The target is a bacterial protein annotated as a virulence factor domain-containing protein, and the sequence used here may be just one domain of it. Its binding site combines two helical stretches, the loop between them and several neighbouring strands, with aromatic and other nonpolar side chains set among polar and charged ones.

Target sequence: MATYRVISWKGIPSLVEAQDGDRTTRTPLSQRFQDLIDAAAMRQGASESQAYLDGWEAGPVSDRPGSADAVAQAVVAELEGTFEEVLRKTLPSPSPS

The starting design is an 81-residue minibinder: SELEMRFKALKIKLMSKYIREFLAEHRTDADIIEAIAEAIEDLHNQVPASMDEKKIEKMAEKKVAKVTKKMLAKKAAAANQ

Computed backbone of the complex, before any changes:
């Protein structure tokens, strides 16, 4: 049994933190999520340090059977599968006017 | 301008990179995350937008590493030996 939480920037997942007793693991999502966070911050004008920091969120702690490594990998895989949906929500088609 | 937009995008990229790297290597620590963001902001304010990005990236790596190492050492000392 491990506990985990997702660290996000304004709803865009960035990494999964998992813990099983003695061990804590932190597994980042792929680079495309970092690129998405960067693009979202630019689009929202959150380039100043305080505005950028305000976007970081720690999700709720949950638990799941398995080691911290196994749980983190499973949650990362699930979040990676949501990339297209997160992209669409974050960067809607630009307005031509 | 396009140069200013790219320069601002670089600041965000560096903040994102080093905050994620810190979070991946260490526990979430709001003070250190704030210090990383401030180090990048300070660097961004000190260098011209036309400076080579690779040079800015190298400077950012050094500043962030210094701030992070210093703050982690302080927290380790405070946690008792």
């Amino acid at each position: 049994m491990a506990t985990y939480r997702v660290i996000s920037w304004k709803g865009i997942p960035s990494l999964v933190e998992a813990q099983d007793g003695d061990r804590t693991t932190r597994t980042p999502l792929s680079q495309r999520f970092q690129d998405l966070i960067d693009a979202a911050a630019m689009r929202q004008g959150a380039s100043e340090s305080q505005a950028y920091l305000d976007g970081w969120e720690a999700g709720p702690v949950s638990d799941r059977p398995g080691s911290a490594d196994a749980v983190a990998q499973a949650v990362v895989a699930e979040l990676e599968g949501t990339f297209e949906e997160v992209l669409r929500k974050t960067l809607p088609s630009p307005s031509p006017s | 301008s396009e140069l200013e937009m790219r320069f601002k995008a670089l600041k965000i990229k560096l903040m994102s990179k080093y905050i994620r790297e810190f979070l991946a290597e260490h526990r979430t620590d709001a003070d250190i995350i704030e210090a990383i963001a401030e180090a990048i902001e300070d660097l961004h304010n000190q260098v011209p937008a036309s400076m080579d990005e690779k040079k800015i990236e190298k400077m950012a790596e050094k500043k962030v590493a210094k701030v992070t190492k210093k703050m982690l050492a302080k927290k380790a000392a405070a946690a008792n030996q």

All the structures and binding effects that follow are computed predictions, and none has been measured. Each variant makes one swap in the parent sequence, meaning the best design so far.

At the start, the binder's first helix supplies most of the interface, running from target Met42 and Ser47, past Asp38 and Tyr52, to Trp56 and Leu15. Its second helix rests against target Ser49 and Leu53.

Which binds more strongly, p.Arg27Trp or the parent sequence? Neither; they are predicted to be about equivalent. Arg27, in a binder loop, only grazes target Glu17 and Arg26. Tryptophan settles against target Ile7, Trp56, Glu57 and Ala58, while the backbone of binder His26 loses its hydrogen bond to target Arg26. The added contact brings no net gain, so arginine stays.

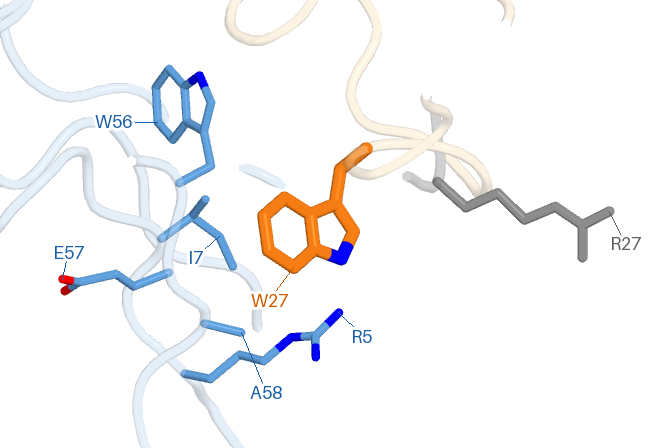
The p.Arg27Trp swap near target Ile7, Trp56, Glu57 and Ala58, with the old binder laid onto the new pose, the old side chain gray, the new one orange and target residues blue. Here and below, any dashes link polar atoms that lie close in one sampled model; the discussion ignores those that don't recur across predictions.

Is it true that p.Ala9Leu would outperform the parent sequence? No, the two are predicted to tie. Alanine, on the binder's first helix, already touches target Met42, and the larger leucine finds no additional partner. The swap is left behind.

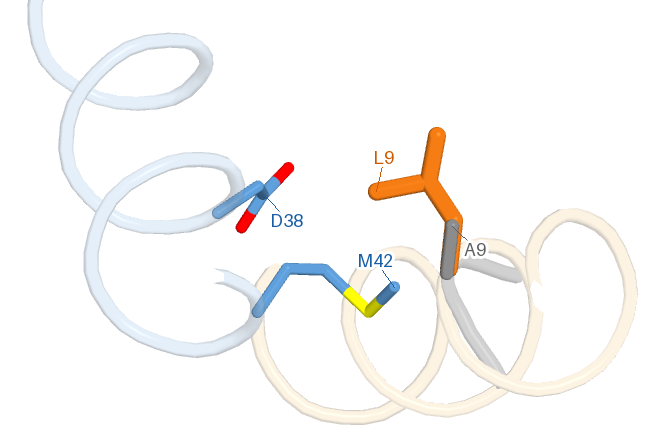
The p.Ala9Leu swap beside target Asp38 and Met42.

Does p.Ser16Tyr retain less affinity than the parent sequence? Yes, its predicted affinity is far lower, and it is dropped. Ser16, on the binder's first helix, sits against target Gln34 and hydrogen bonds to Asp38 and Tyr52. The variant cannot be placed reliably on the target, so its contacts are unknown. A rigid aromatic ring may not fit where serine does.

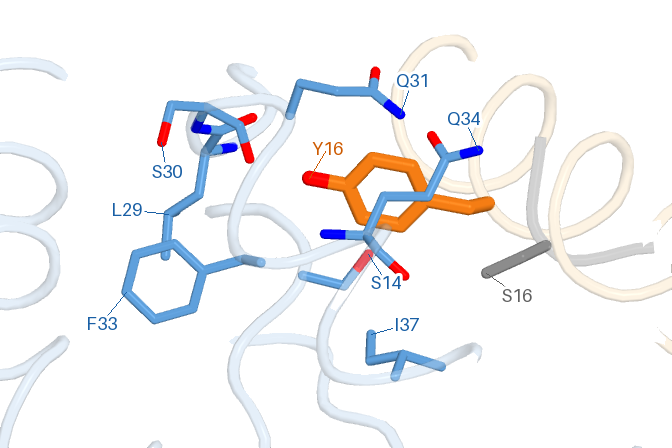
The p.Ser16Tyr variant laid onto the earlier design's pose, near target Ser14, Gln31, Gln34 and Ile37.

Does p.Glu41Ala make the binder stickier? No, it is modelled as about equally sticky. Glu41, on the binder's second helix, hydrogen bonds to the backbone of target Ser49 but lies near another negative charge, target Glu48. Alanine removes both features and still touches Ser49, so the effects may cancel. Elsewhere, binder Ile12 gains target Ala46 and binder Met15 leaves Ser49. Glutamate stays.

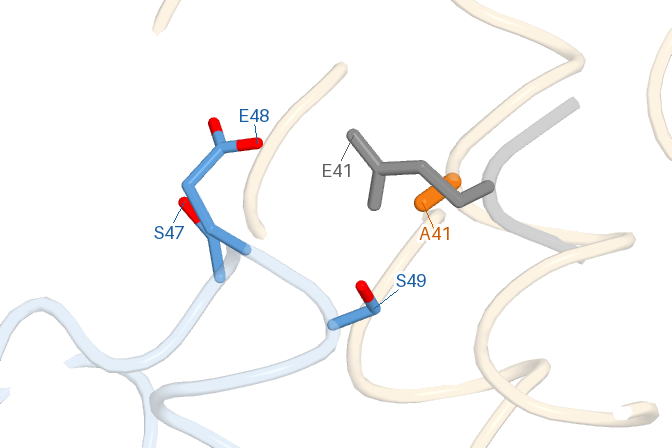
The p.Glu41Ala swap beside target Ser47, Glu48 and Ser49.

How does p.Arg27Leu rank against the parent sequence? They look equivalent in predicted binding, so nothing is carried forward. The binder loop trades arginine's faint contact with target Glu17 and Arg26 for equally faint contact with Ile7 and Ala58. The pose shifts, bringing binder Ile33 against target Ser49 and loosening contacts with target Ser47, Trp56 and Arg26.

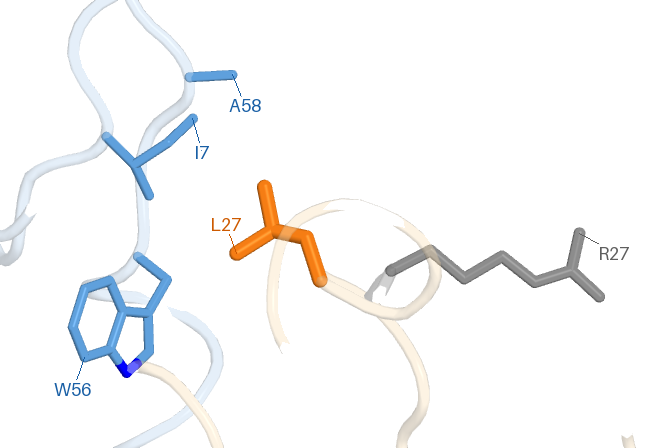
The p.Arg27Leu swap near target Ile7, Trp56 and Ala58, with the old binder laid onto the new pose.

Would p.Ile19Tyr outperform the parent sequence? No, the prediction is a tie. Ile19, on the binder's first helix, lies against the rings of target Tyr52 and Trp56, while tyrosine keeps only Trp56. Binder Lys11 and Arg20 each lose a hydrogen bond to the target backbone, and binder Leu23 leaves Trp56. The contacts do not explain why this costs so little. Isoleucine remains.

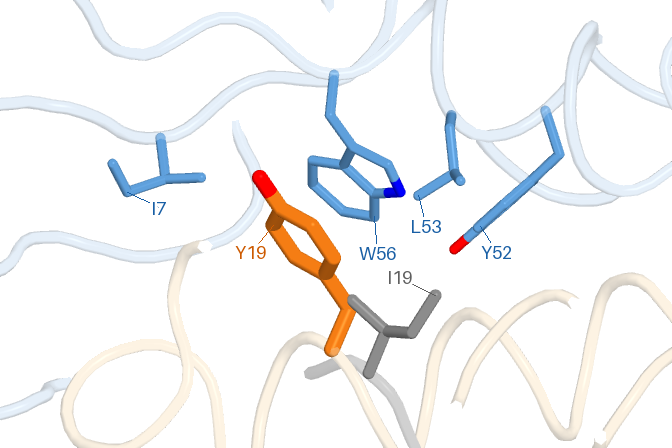
The p.Ile19Tyr swap among target Ile7, Tyr52, Leu53 and Trp56.

Does p.Ser16Arg hold less affinity than the parent sequence? No, its computed affinity is about the same. Arginine lies along target Gln34 and Asp38, replacing serine's hydrogen bonds with a salt bridge to Asp38. Meanwhile, binder Arg20, one helical turn away, loses its hydrogen bond to the backbone of target Ser14. Gains and losses seem to balance, and the parent sequence is unchanged.

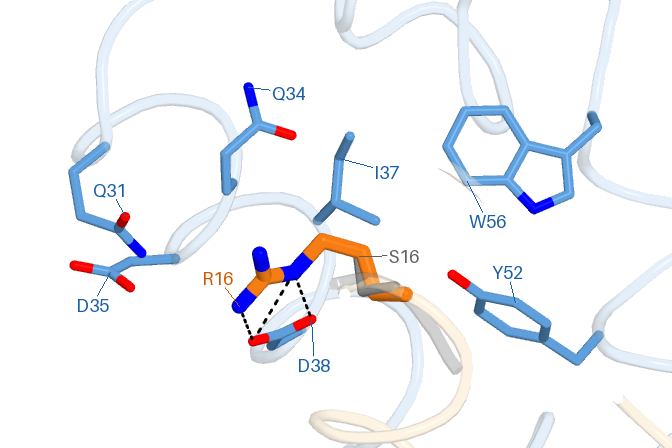
The p.Ser16Arg swap near target Gln34, Asp38 and Tyr52.

Is the binder stickier with p.Glu34Pro? No, it is predicted to be about as sticky, and the swap is not kept. Both residues touch target Leu53 from the binder's second helix. Binder Ser16 gains a hydrogen bond to target Gln34, and binder Arg20 loses one to the target Ser14 backbone. Proline often disrupts helices, but may be tolerated this near the start of one.

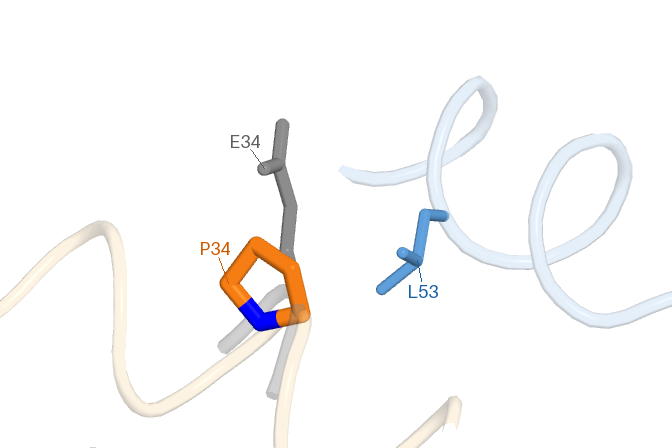
The p.Glu34Pro swap beside target Leu53.

Which holds the target more tightly, p.Lys17Ser or the parent sequence? The parent sequence does, by a wide predicted margin, and it stays. Lys17, on the binder's first helix, only brushes target Gln34, and the variant has no dependable pose. So slight a contact cannot explain the loss, though serine's weaker tendency to form helices might contribute.

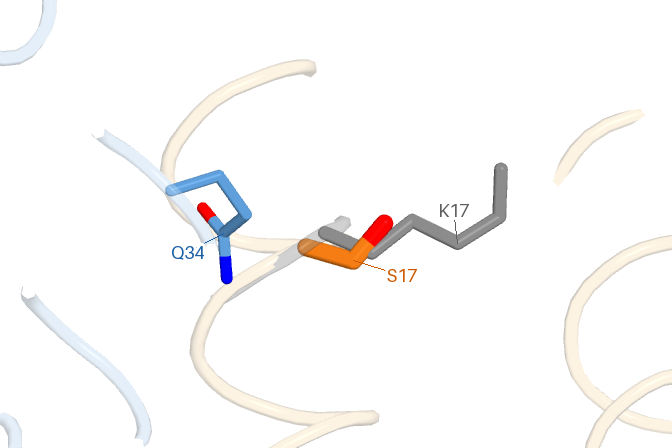
The p.Lys17Ser swap beside target Gln34.

Is it true that p.Ile12Arg would beat the parent sequence? No, it is predicted to underperform, and is discarded. Ile12, on the binder's first helix, nestles among target Asp38, Ala41, Met42 and Ser47. The variant's placement is uncertain, but a long, charged side chain probably suits this snug spot poorly, even with an aspartate nearby.

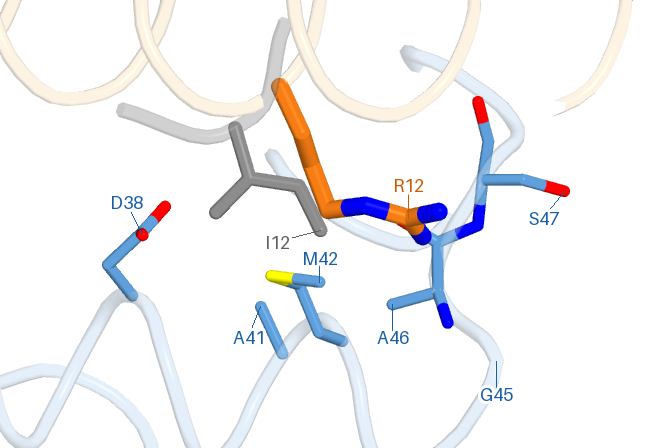
The p.Ile12Arg swap among target Asp38, Ala41, Met42 and Ser47.

Does p.Arg20Val retain less affinity than the parent sequence? No, it is predicted to hold more. Arg20, on the binder's first helix, hydrogen bonds to target Ser14, Gln34 and the backbone of Leu29. Valine gives up all those bonds, stays against Gln34 and adds contact with target Trp56. A compact nonpolar group may suit that ring while avoiding the cost of pulling a charge out of water. This variant becomes the parent sequence.

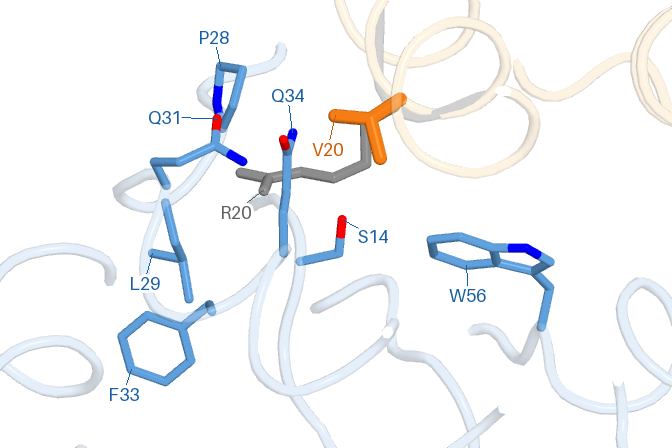
The p.Arg20Val swap near target Ser14, Leu29, Gln34 and Trp56.

Does p.Met15Phe make this binder stickier? No, it is modelled as less sticky, so methionine stays. Either side chain reaches target Ser49 and Tyr52 from the first helix, but with phenylalanine, binder Lys11 loses target Ser47 and binder Val20 loses target Trp56. The backbone of binder Ala24 gains a hydrogen bond to target Arg26, yet binder Arg27 approaches the like charges of target Arg5 and Arg26. The stiff ring seems to disturb the fit along the helix.

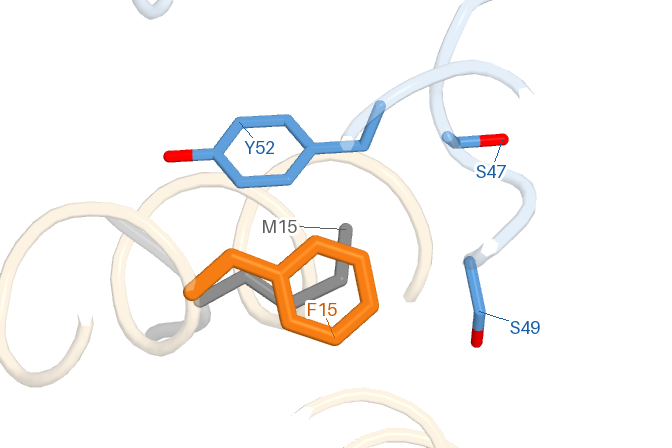
The p.Met15Phe swap beside target Ser47, Ser49 and Tyr52.

How does p.Ser16Arg rank against the parent sequence that carries Val20? The variant is predicted to bind far more strongly, and becomes the new parent sequence. Serine's hydrogen bonds to target Asp38 and Tyr52 again give way to contact with Gln34 and a salt bridge to Asp38. This time binder Val20 also reaches target Pro28, and binder Thr28 and Glu41 gain hydrogen bonds to target Arg5 and Ser49, respectively.

The same swap only tied when binder position 20 held arginine. Two arginines a turn apart may have crowded or repelled each other, which is a reason to revisit a neutral swap after its neighbours change.

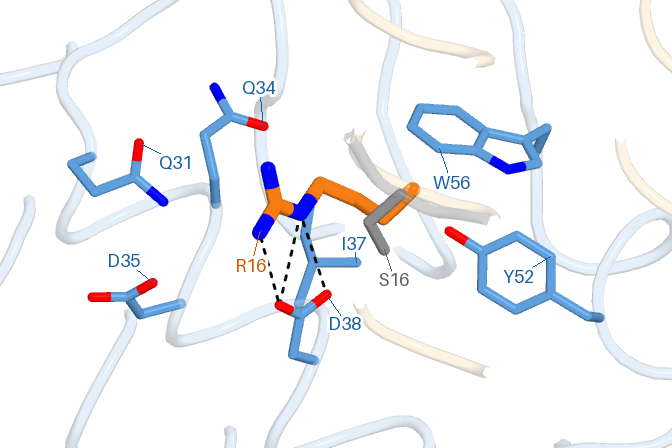
The p.Ser16Arg swap near target Gln34, Asp38, Tyr52 and Trp56.

Would p.Ala24Thr outperform the parent sequence? No, they are expected to tie, and alanine is retained. Both residues meet target Pro28 from late in the binder's first helix. Threonine adds no new partner, and binder Val20 loses its own contact with that proline.

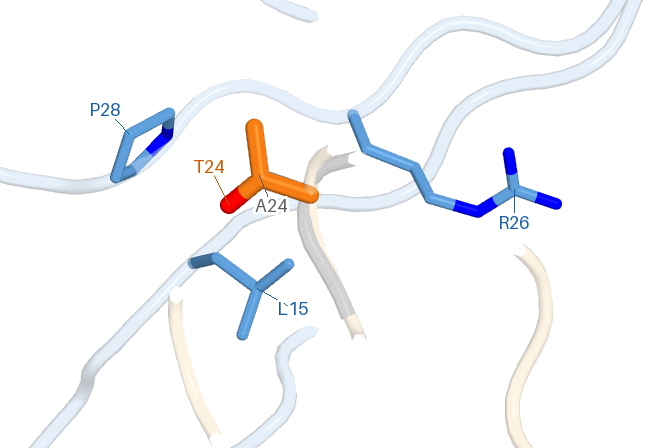
The p.Ala24Thr swap beside target Leu15, Arg26 and Pro28.

Does p.Arg27Gly keep less affinity than the parent sequence? No, its predicted affinity is higher, and the swap is carried forward. Arginine in this binder loop skims target Arg26, and glycine is only marginally in touch with target Glu17 and Arg26. Binder Leu23 gains contact with target Trp56, while binder His26 loses its backbone hydrogen bond to Arg26. Glycine's flexibility may help the helix settle. Charge removal alone is a less convincing reason, since tryptophan and leucine only tied, albeit in an earlier parent sequence.

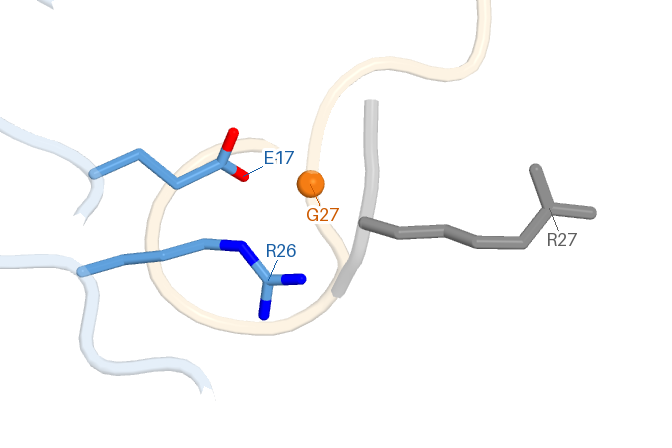
The p.Arg27Gly swap beside target Glu17 and Arg26.

Is the binder stickier with p.Val20Pro? No, it is predicted to be far less sticky, and valine stays. Valine touches target Pro28 and Trp56, whereas proline touches Leu15 and Trp56. Binder Ile12 and Arg16 pick up contacts, but binder Lys8, Ala9 and Lys11 lose some around target Met42 and Ser47. Proline cannot donate a backbone hydrogen bond, so it probably distorts the main binding helix.

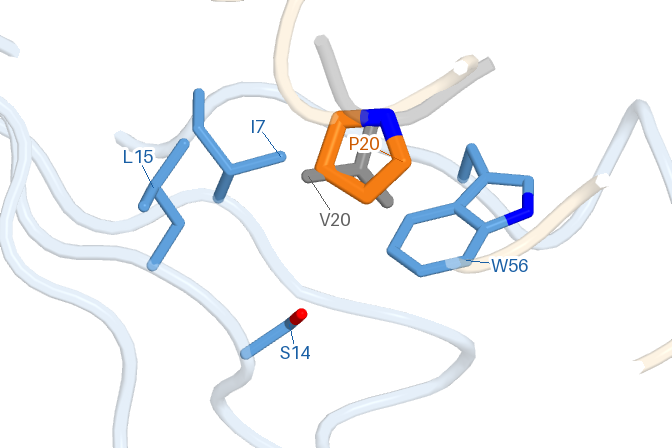
The p.Val20Pro swap near target Ile7, Ser14, Leu15 and Trp56, with the old binder laid onto the new pose.

Which binds more strongly, p.Glu34Lys or the parent sequence? Neither; the predictions are about level, and glutamate is kept. Both side chains lean on target Leu53 from the binder's second helix, suggesting that charge matters little at this contact.

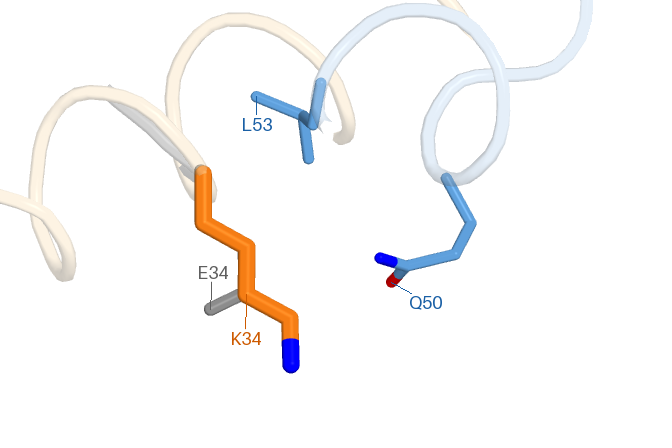
The p.Glu34Lys swap beside target Gln50 and Leu53.

The best design overall carries p.Ser16Arg, p.Arg20Val and p.Arg27Gly, and is predicted to bind far better than the start, with a confidently modelled interface.

Final sequence: SELEMRFKALKIKLMRKYIVEFLAEHGTDADIIEAIAEAIEDLHNQVPASMDEKKIEKMAEKKVAKVTKKMLAKKAAAANQ

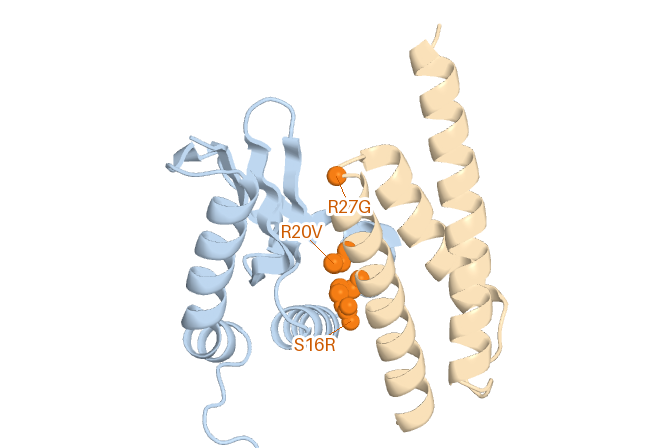
The whole final complex, with the target pale blue, the binder pale orange and the side chains that differ from the start as orange spheres.

So what does this target want from a binder? The predictions favor an unbroken first helix with a largely nonpolar face. Binder Ile12 fits beside target Ala41 and Met42, flexible Met15 lies against target Tyr52, and binder Ile19, Val20 and Leu23 gather around target Trp56. They also favor arginine at binder position 16, paired with target Asp38, when position 20 holds compact valine. Glycine is preferred at loop position 27, while binder positions 9, 19, 24, 34 and 41 accept the swaps tried without a clear gain.

The predictions argue against arginine at binder position 12, the aromatic rings tried at 15 and 16, serine in place of Lys17, and proline at 20. They also caution against judging a side chain by its hydrogen bonds alone, since what it contributes can depend on the residue one turn away.